# Nanobody variants against a FeoA-like domain

The target is a bacterial ferrous iron transporter FeoA-like domain-containing protein.

Target sequence: MNLDEAKKGQLIKVTRIKDDLTRMQAIRLGIAEGSVVTCREIVPAGPVVVARNKQEIAIGRSLARTISVEPY

Starting nanobody: QVQLQESGGGLVQAGGSLRLSCTTSGRTSSISIVSWFRQAPGEEREFVGAIRLSGGSTYYADSVKGRFTISRDNAKNTFYLQMNSLKTEDTAVYYCAAFARTGSDEYLLTTYWGQGTQVTVSS

Folding the sequences together gives this model.
């Protein structure tokens, strides 16, 4: 499934980040393919906020549609 | 950097109304979305509603639809949460948050939080 399809509170594993720039930026924040994160917030028509180890990342909706995840 | 300050919280009887304000300052032109969240003691933070600065579209959690309204002033530095028909379960600390662009990278947004304002609804 795509990240924008996750539900608040769901524990998910990131399986693929297609965009190279996004992948590099996420790695700097400790989130990579294989990372297990919590879907912290879903702002309707806005960003998806994911969290790992007290680090939160707000990911724009259009980009979230391109990030593959699976239930963990 | 973006700074946010909430005001307008207080004690109100059930069925009453209250208007919260969120004043933004700093790099306000980078803000794309302003949202309201709330948190009661011992509970997780809960989304209340949001306004997109481009176009002015508003969005609400099901628990507050029809009772709460988000608006923006003409100067575009202050956002309001009008809360009507308040219930005791609306008791919480209310936070405004801004989601702002980081330079030219529009895919990852920085989140800025206010300090919170207490709303207590008594029966």
């Amino acid at each position: 499934m795509n990240l924008d399809e996750a539900k608040k509170g769901q524990l998910i594993k990131v399986t693929r980040i297609k965009d190279d720039l996004t992948r590099m930026q996420a790695i700097r924040l400790g989130i990579a393919e294989g990372s297990v994160v919590t879907c912290r917030e879903i702002v309707p028509a806005g960003p998806v906020v994911v969290a790992r180890n007290k680090q939160e990342i707000a990911i724009g909706r259009s980009l979230a549609r391109t990030i593959s995840v699976e239930p963990y | 950097q973006v700074q946010l300050q909430e005001s307008g919280g207080g004690l109100v009887q059930a069925g009453g109304s209250l208007r919260l304000s969120c004043t933004t300052s700093g790099r306000t032109s980078s803000i794309s979305i302003v949202s309201w969240f709330r948190q009661a003691p011992g509970e997780e933070r809960e989304f209340v509603g949001a306004i997109r600065l481009s176009g002015g579209s508003t969005y609400y959690a099901d628990s507050v639809k029809g009772r709460f309204t988000i608006s923006r002033d003409n100067a575009k530095n202050t956002f309001y949460l009008q809360m009507n028909s308040l219930k005791t379960e609306d008791t919480a600390v209310y936070y405004c948050a801004a989601f702002a662009r980081t330079g030219s990278d529009e895919y990852l947004l920085t989140t800025y939080w206010g300090q919170g304002t207490q709303v207590t609804v008594s029966s």

All structures and binding effects here are computed estimates that only experiments could confirm.

## The surface around target Val43

The starting nanobody is the reference until a variant improves on it, and residues are numbered sequentially along each chain. S35R replaces Ser35 in the binder's CDR1 loop, which only brushes target Val43. The modelled interface is plausibly less stable afterward. The variant has no reliable binding pose, so it is only a guess that arginine is too large here.

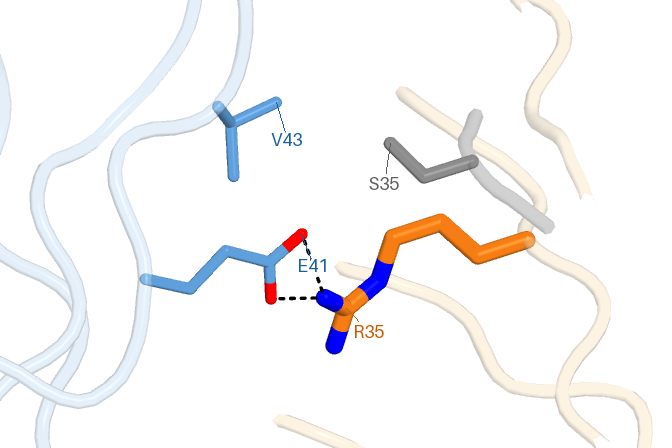
S35R beside target Glu41 and Val43, with the old side chain gray, the new one orange and target residues blue. Each close-up shows one of several predicted models, with close polar atoms joined by dashes; a bond that most other predictions lack is treated as absent in the text.

F99M changes Phe99 in CDR3, whose ring rests on target Val43, Pro47 and Ala58. The mutation seems to hurt predicted binding badly. No dependable pose emerges, but flexible methionine may be a poor substitute for a flat, rigid ring.

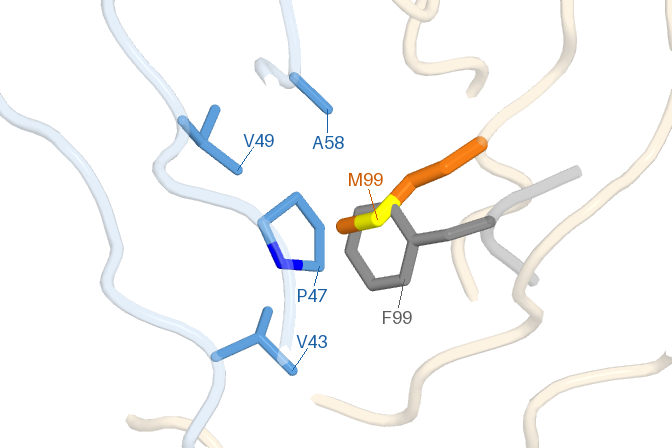
F99M with target Val43, Pro47, Val49 and Ala58.

F99I exchanges the same ring for a branched side chain. Computed binding comes out far weaker than for the reference. The pose is again uncertain; since isoleucine is strongly nonpolar, hydrophobicity alone appears insufficient.

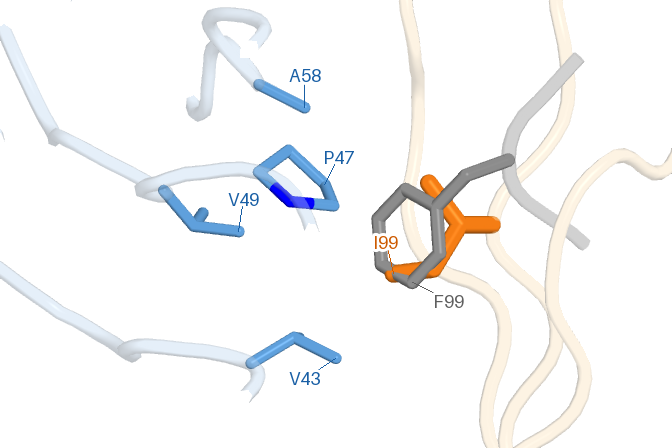
F99I with target Val43, Pro47, Val49 and Ala58.

F99R gives that position a long, positively charged side chain. The predicted outcome is a large loss of affinity. The binder cannot be placed reliably, perhaps because burying a charge against valine and proline costs hydration with little in return.

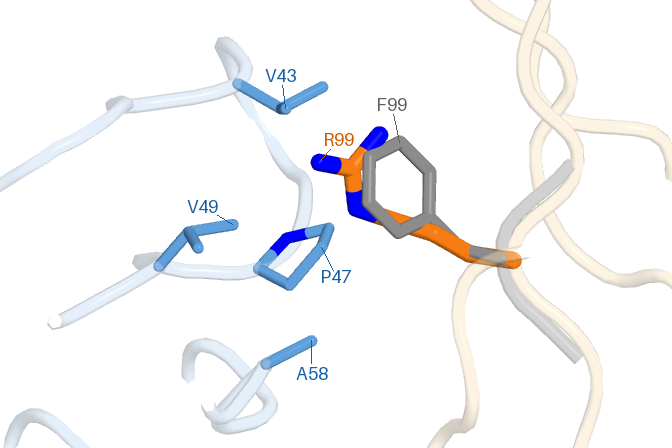
F99R laid onto the reference pose, with target Val43, Pro47, Val49 and Ala58.

## Target Gln55 and the Pro44 to Pro47 segment

T110K alters CDR3 Thr110, which has no consistent contact with the target. One would expect this variant to bind about as tightly as the reference. Lys110 grazes target Gln55. Elsewhere, binder Trp113 gains a hydrogen bond to target Glu56 while binder Arg45 loses its salt bridge to that residue, and such shifts may cancel. The mutation is not kept.

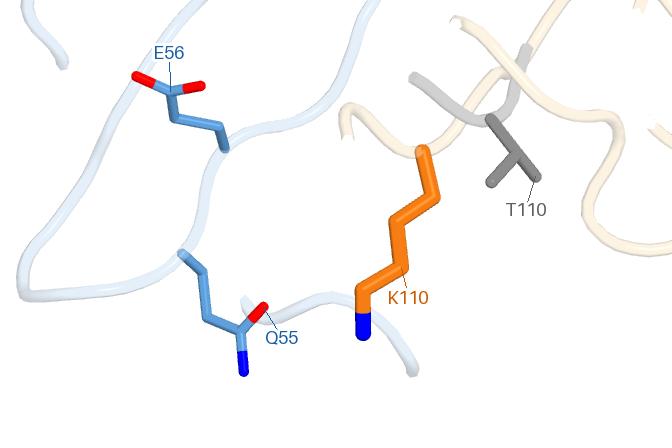
T110K with target Gln55 and Glu56.

Y59S removes the CDR2 ring that lies against target Pro44 and Ala45. Affinity is estimated to be close to that of the reference, which stays unchanged. Ser59 hardly reaches target Pro44, while binder Ile33 and Leu109 gain packing on target Pro47 and Ala58, respectively. Either the ring contributes little or those contacts compensate.

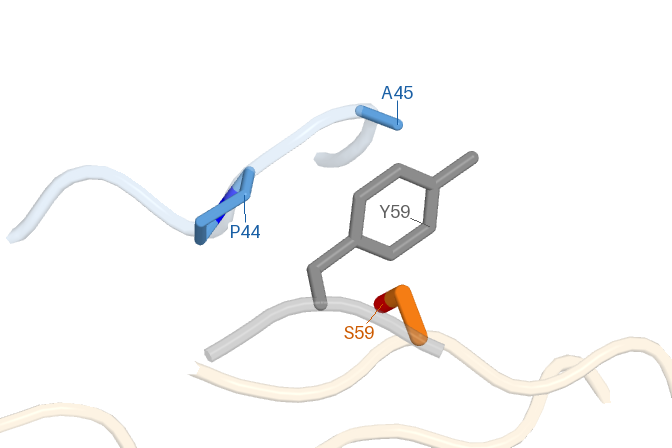
Y59S with target Pro44 and Ala45.

I33L reshapes CDR1 Ile33, which sits against target Gly46. The modelled interface is plausibly as stable as before, and isoleucine stays. Leu33 meets target Val43 and Pro47 instead, suggesting that either nonpolar shape can find a seat here.

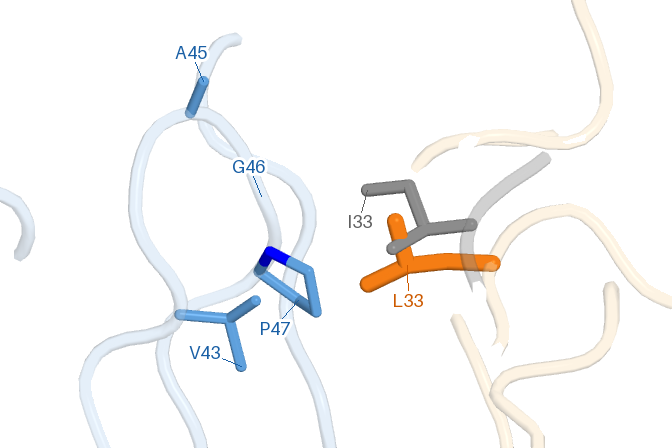
I33L with target Val43, Ala45, Gly46 and Pro47.

F99R/L108S replaces both the binder ring on target Val43, Pro47 and Ala58 and the CDR3 leucine against target Gln25. The pair seems to do great harm to predicted binding. There is no trustworthy pose, and because F99R alone is so damaging, this says little about L108S.

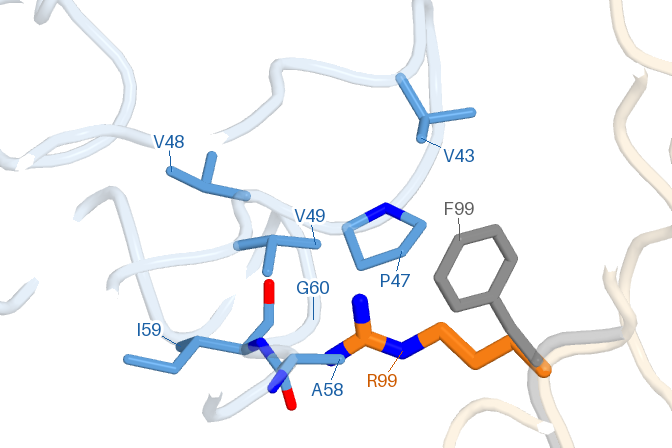
F99R from the double variant, laid onto the reference pose, with target residues including Val43, Pro47, Val49 and Ala58.

I33K puts a charge in place of the isoleucine touching target Gly46. Computed binding comes out weaker than for the reference. The new contacts are uncertain, but the contrast with leucine suggests that this spot prefers a nonpolar side chain.

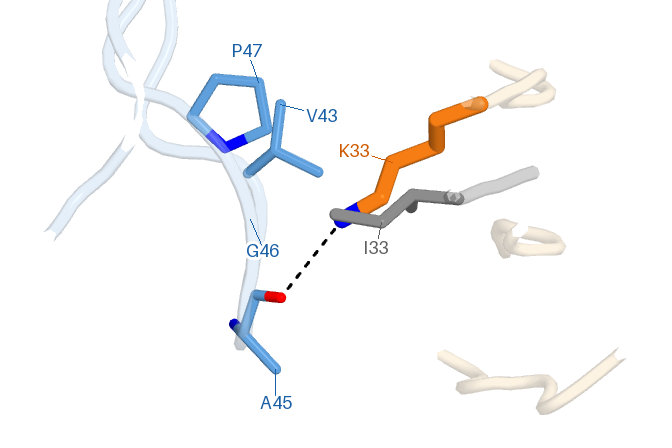
I33K with target Val43, Ala45, Gly46 and Pro47.

## Gln25 on the target helix

D105S changes CDR3 Asp105, which lightly touches target Gln25. The prediction is essentially no change in affinity, so the reference stands. Ser105 makes the same faint contact, and removing the negative charge apparently achieves little by itself.

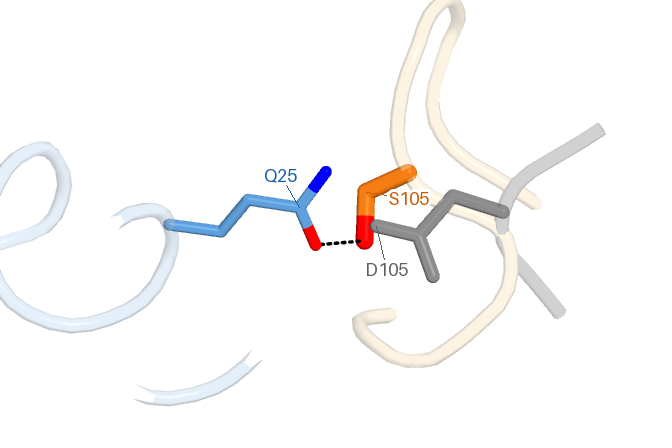
D105S with target Gln25.

D105N turns that same aspartate into its neutral amide. One would expect this variant to bind more tightly than the reference, and it becomes the new reference. Asn105 packs against target Gln25 and hydrogen-bonds to it. Binder Ser104 also bonds to that glutamine, although binder Arg45 loses its salt bridge to target Glu56. Asparagine can donate a hydrogen bond, unlike charged aspartate, and reaches farther than serine, which may explain its advantage over both.

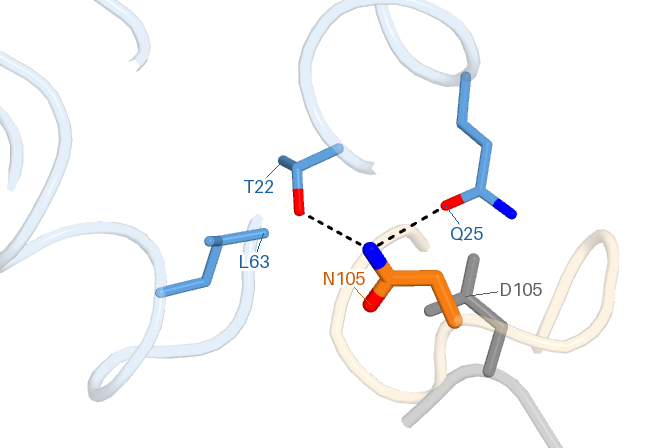
D105N with target Thr22, Gln25 and Leu63.

## The target's strands and their borders

T111G strips the side chain from CDR3 Thr111, which skims target Val49, Glu56 and Ala58. The modelled interface is plausibly less stable as a result. Gly111 keeps only a faint contact with target Glu56, and binder Phe99 loses its packing on target Val43 and Pro47. Glycine's flexibility may loosen the loop that positions the ring.

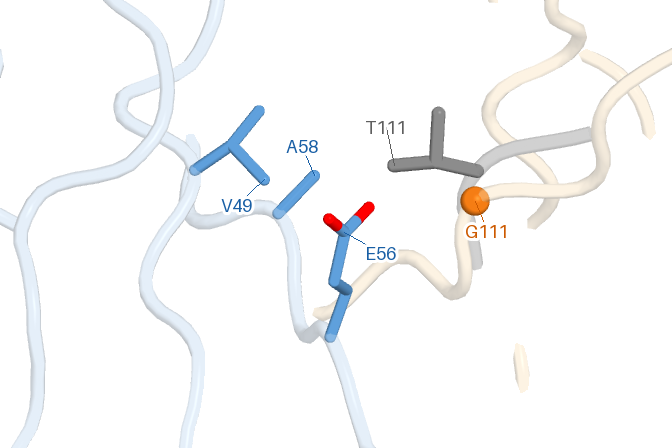
T111G with target Val49, Glu56 and Ala58.

F99W enlarges that ring, which in this reference covers target Val43, Pro47, Val49 and Ala58. The change seems to hurt predicted binding. Trp99 keeps these partners except Ala58, but binder Ile33 comes off target Pro47 and binder Phe47 off target Val43. The larger ring probably suits the patch chemically while disturbing its neighbors.

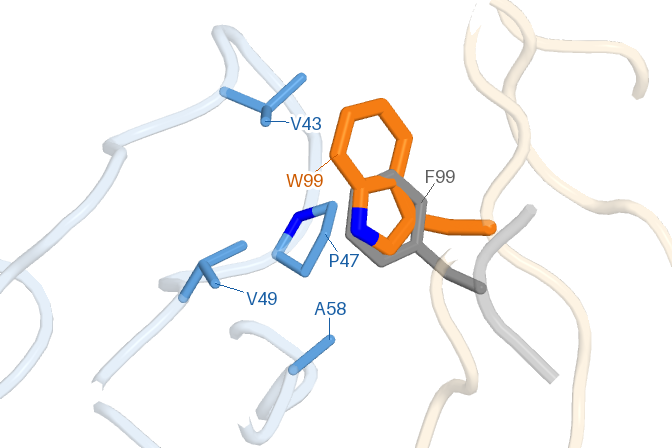
F99W with target Val43, Pro47, Val49 and Ala58.

I33H/L108S changes binder Ile33, now on target Pro47, and binder Leu108, now against target Gln25, Leu29 and Leu63. Computed binding comes out far weaker than for the reference. His33 contacts target Gly46 and Pro47, Ser108 retains only target Leu29, and binder Ser104 and Asn105 lose their hydrogen bonds to target Gln25. Losing the leucine may unsettle this part of CDR3, though histidine could share the blame.

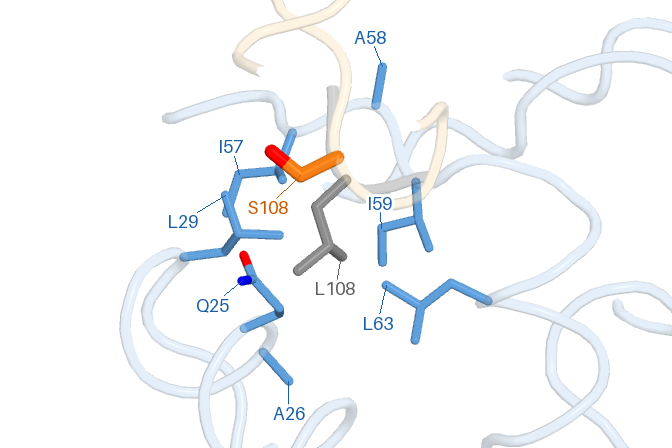
L108S from the double variant, with target residues including Gln25, Leu29 and Leu63.

R52T shortens CDR2 Arg52, which hydrogen-bonds to the backbone of target Ala45. The predicted outcome is a loss of affinity. Thr52 has no lasting target contact, presumably because it cannot span the gap. Binder Arg45 also regains its salt bridge to target Glu56 but approaches the like-charged target Arg40.

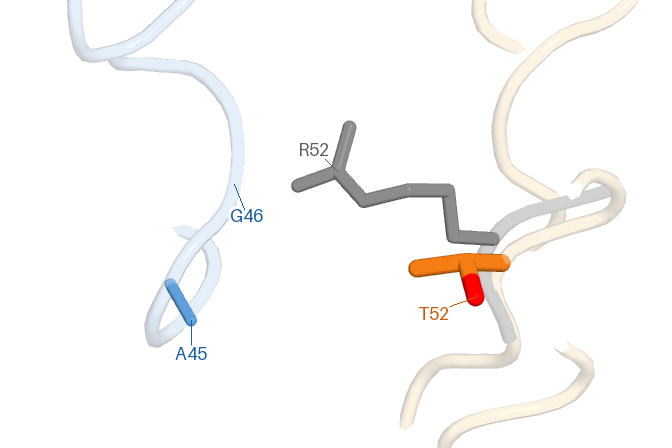
R52T with target Ala45 and Gly46.

## CDR3 across the helix and strands

T102I/T111V replaces two lightly engaged binder threonines, Thr102 near target Leu29 and Thr111 near target Val49, Glu56 and Ala58. The prediction is a large gain of affinity, and both mutations join D105N in the reference. Ile102 packs against target Leu29, while Val111 only grazes target Val49 and Glu56. Both residues keep threonine's branched shape without its hydroxyl, which may make them easier to bury. Neither is tried alone, so the credit belongs to the pair.

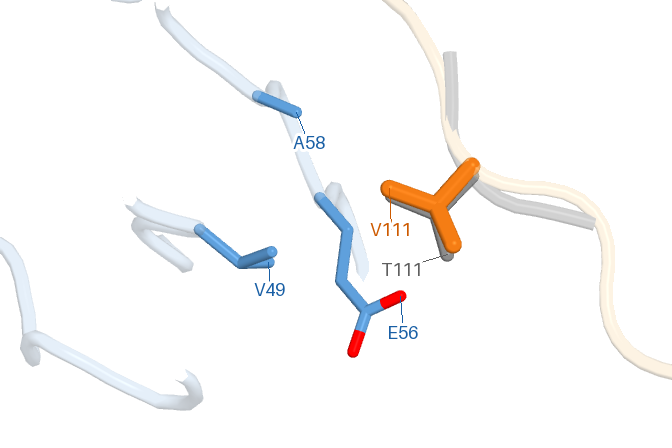
T111V from the double variant, with target Val49, Glu56 and Ala58.

F99H puts a smaller, polar ring where phenylalanine covers target Val43, Pro47, Val49 and Ala58. One would expect this variant to bind far more weakly than the reference. No reliable pose is available, but histidine's nitrogens would probably find few partners on this nonpolar patch.

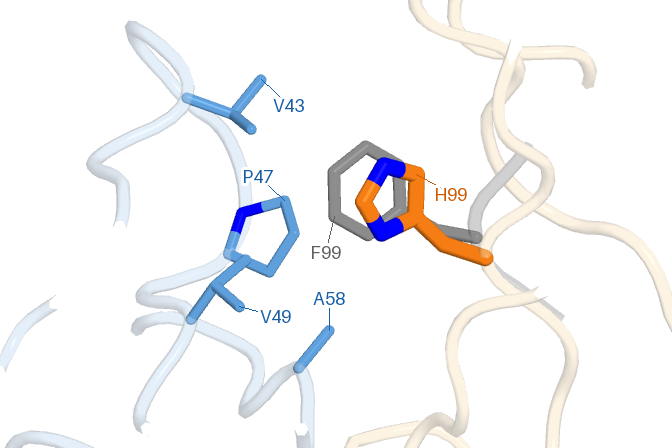
F99H with target Val43, Pro47, Val49 and Ala58.

N105W/L108S changes binder Asn105, which now only brushes target Thr22, Gln25 and Leu63, and binder Leu108, which rests on target Gln25. Affinity is estimated to be far lower than that of the reference. Trp105 lies against target Leu21 and Gln25, and Ser108 against target Leu29. Binder Ile102 loses its packing on that Leu29, as does binder Tyr107 on target Gly60. The loop seems to sit differently, and either mutation could be responsible.

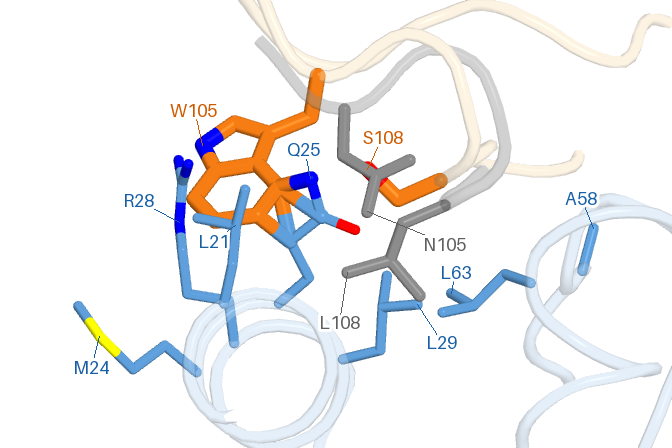
N105W/L108S with target residues including Leu21, Gln25, Leu29 and Leu63.

F99R, now made in the current reference, again replaces the ring on target Val43, Pro47, Val49 and Ala58. The modelled interface is plausibly far less stable. No convincing pose appears, suggesting that the gains elsewhere in CDR3 cannot offset a charge in place of this ring.

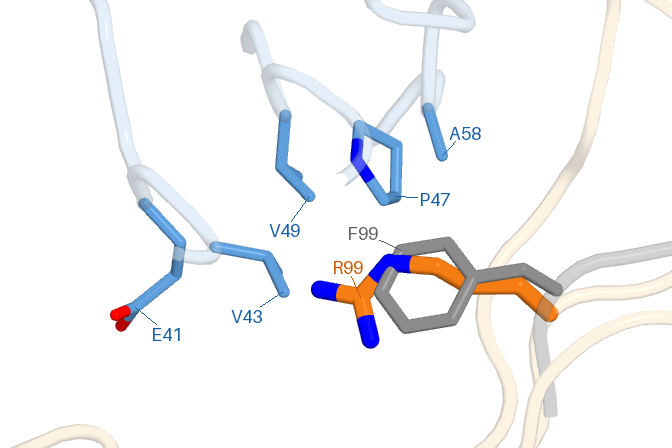
F99R with target Glu41, Val43, Pro47, Val49 and Ala58.

## The whole interface

The best design carries D105N/T102I/T111V. It is predicted to bind far better than the start, with moderate confidence in the modelled interface.

Final nanobody: QVQLQESGGGLVQAGGSLRLSCTTSGRTSSISIVSWFRQAPGEEREFVGAIRLSGGSTYYADSVKGRFTISRDNAKNTFYLQMNSLKTEDTAVYYCAAFARIGSNEYLLTVYWGQGTQVTVSS

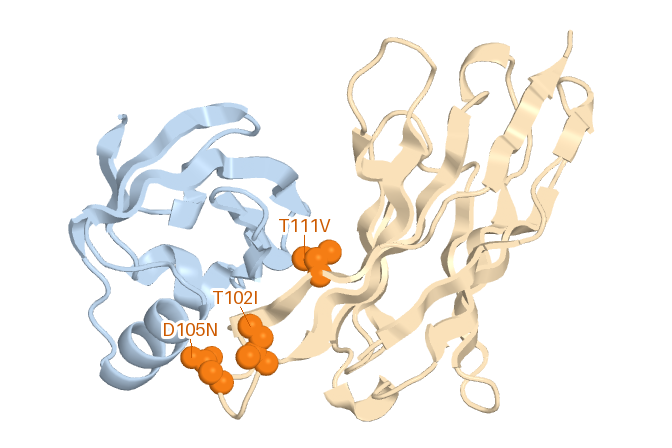
The final complex, target pale blue and binder pale orange, with the side chains changed by D105N/T102I/T111V as orange spheres.

Above all, the predictions favor phenylalanine at binder position 99, covering target Val43, Pro47, Val49 and Ala58. Around it they favor isoleucine or leucine at 33 and the long reach of Arg52 to the backbone of target Ala45. Toward the target helix they prefer asparagine at binder position 105, although its hydrogen bond does not persist in the best design, and nonpolar Ile102 on target Leu29, paired with binder Val111 over the strands.

Binder Tyr107 and Leu109 make backbone hydrogen bonds to target Gly60 and Ala58, respectively. The framework contributes too, with Phe37, Arg45 and Trp113 around target Glu41 and Phe47 on target Val43 and Pro44. No variant tests the side chains at these positions, whereas binder positions 59 and 110 each tolerate the one substitution tried.

The predictions argue against charged, polar, nonaromatic or oversized replacements at 99, positive charges at 33 or 35, a short side chain at 52 and glycine at 111. Keeping binder Leu108 also looks prudent, though serine there is only ever tried alongside another mutation.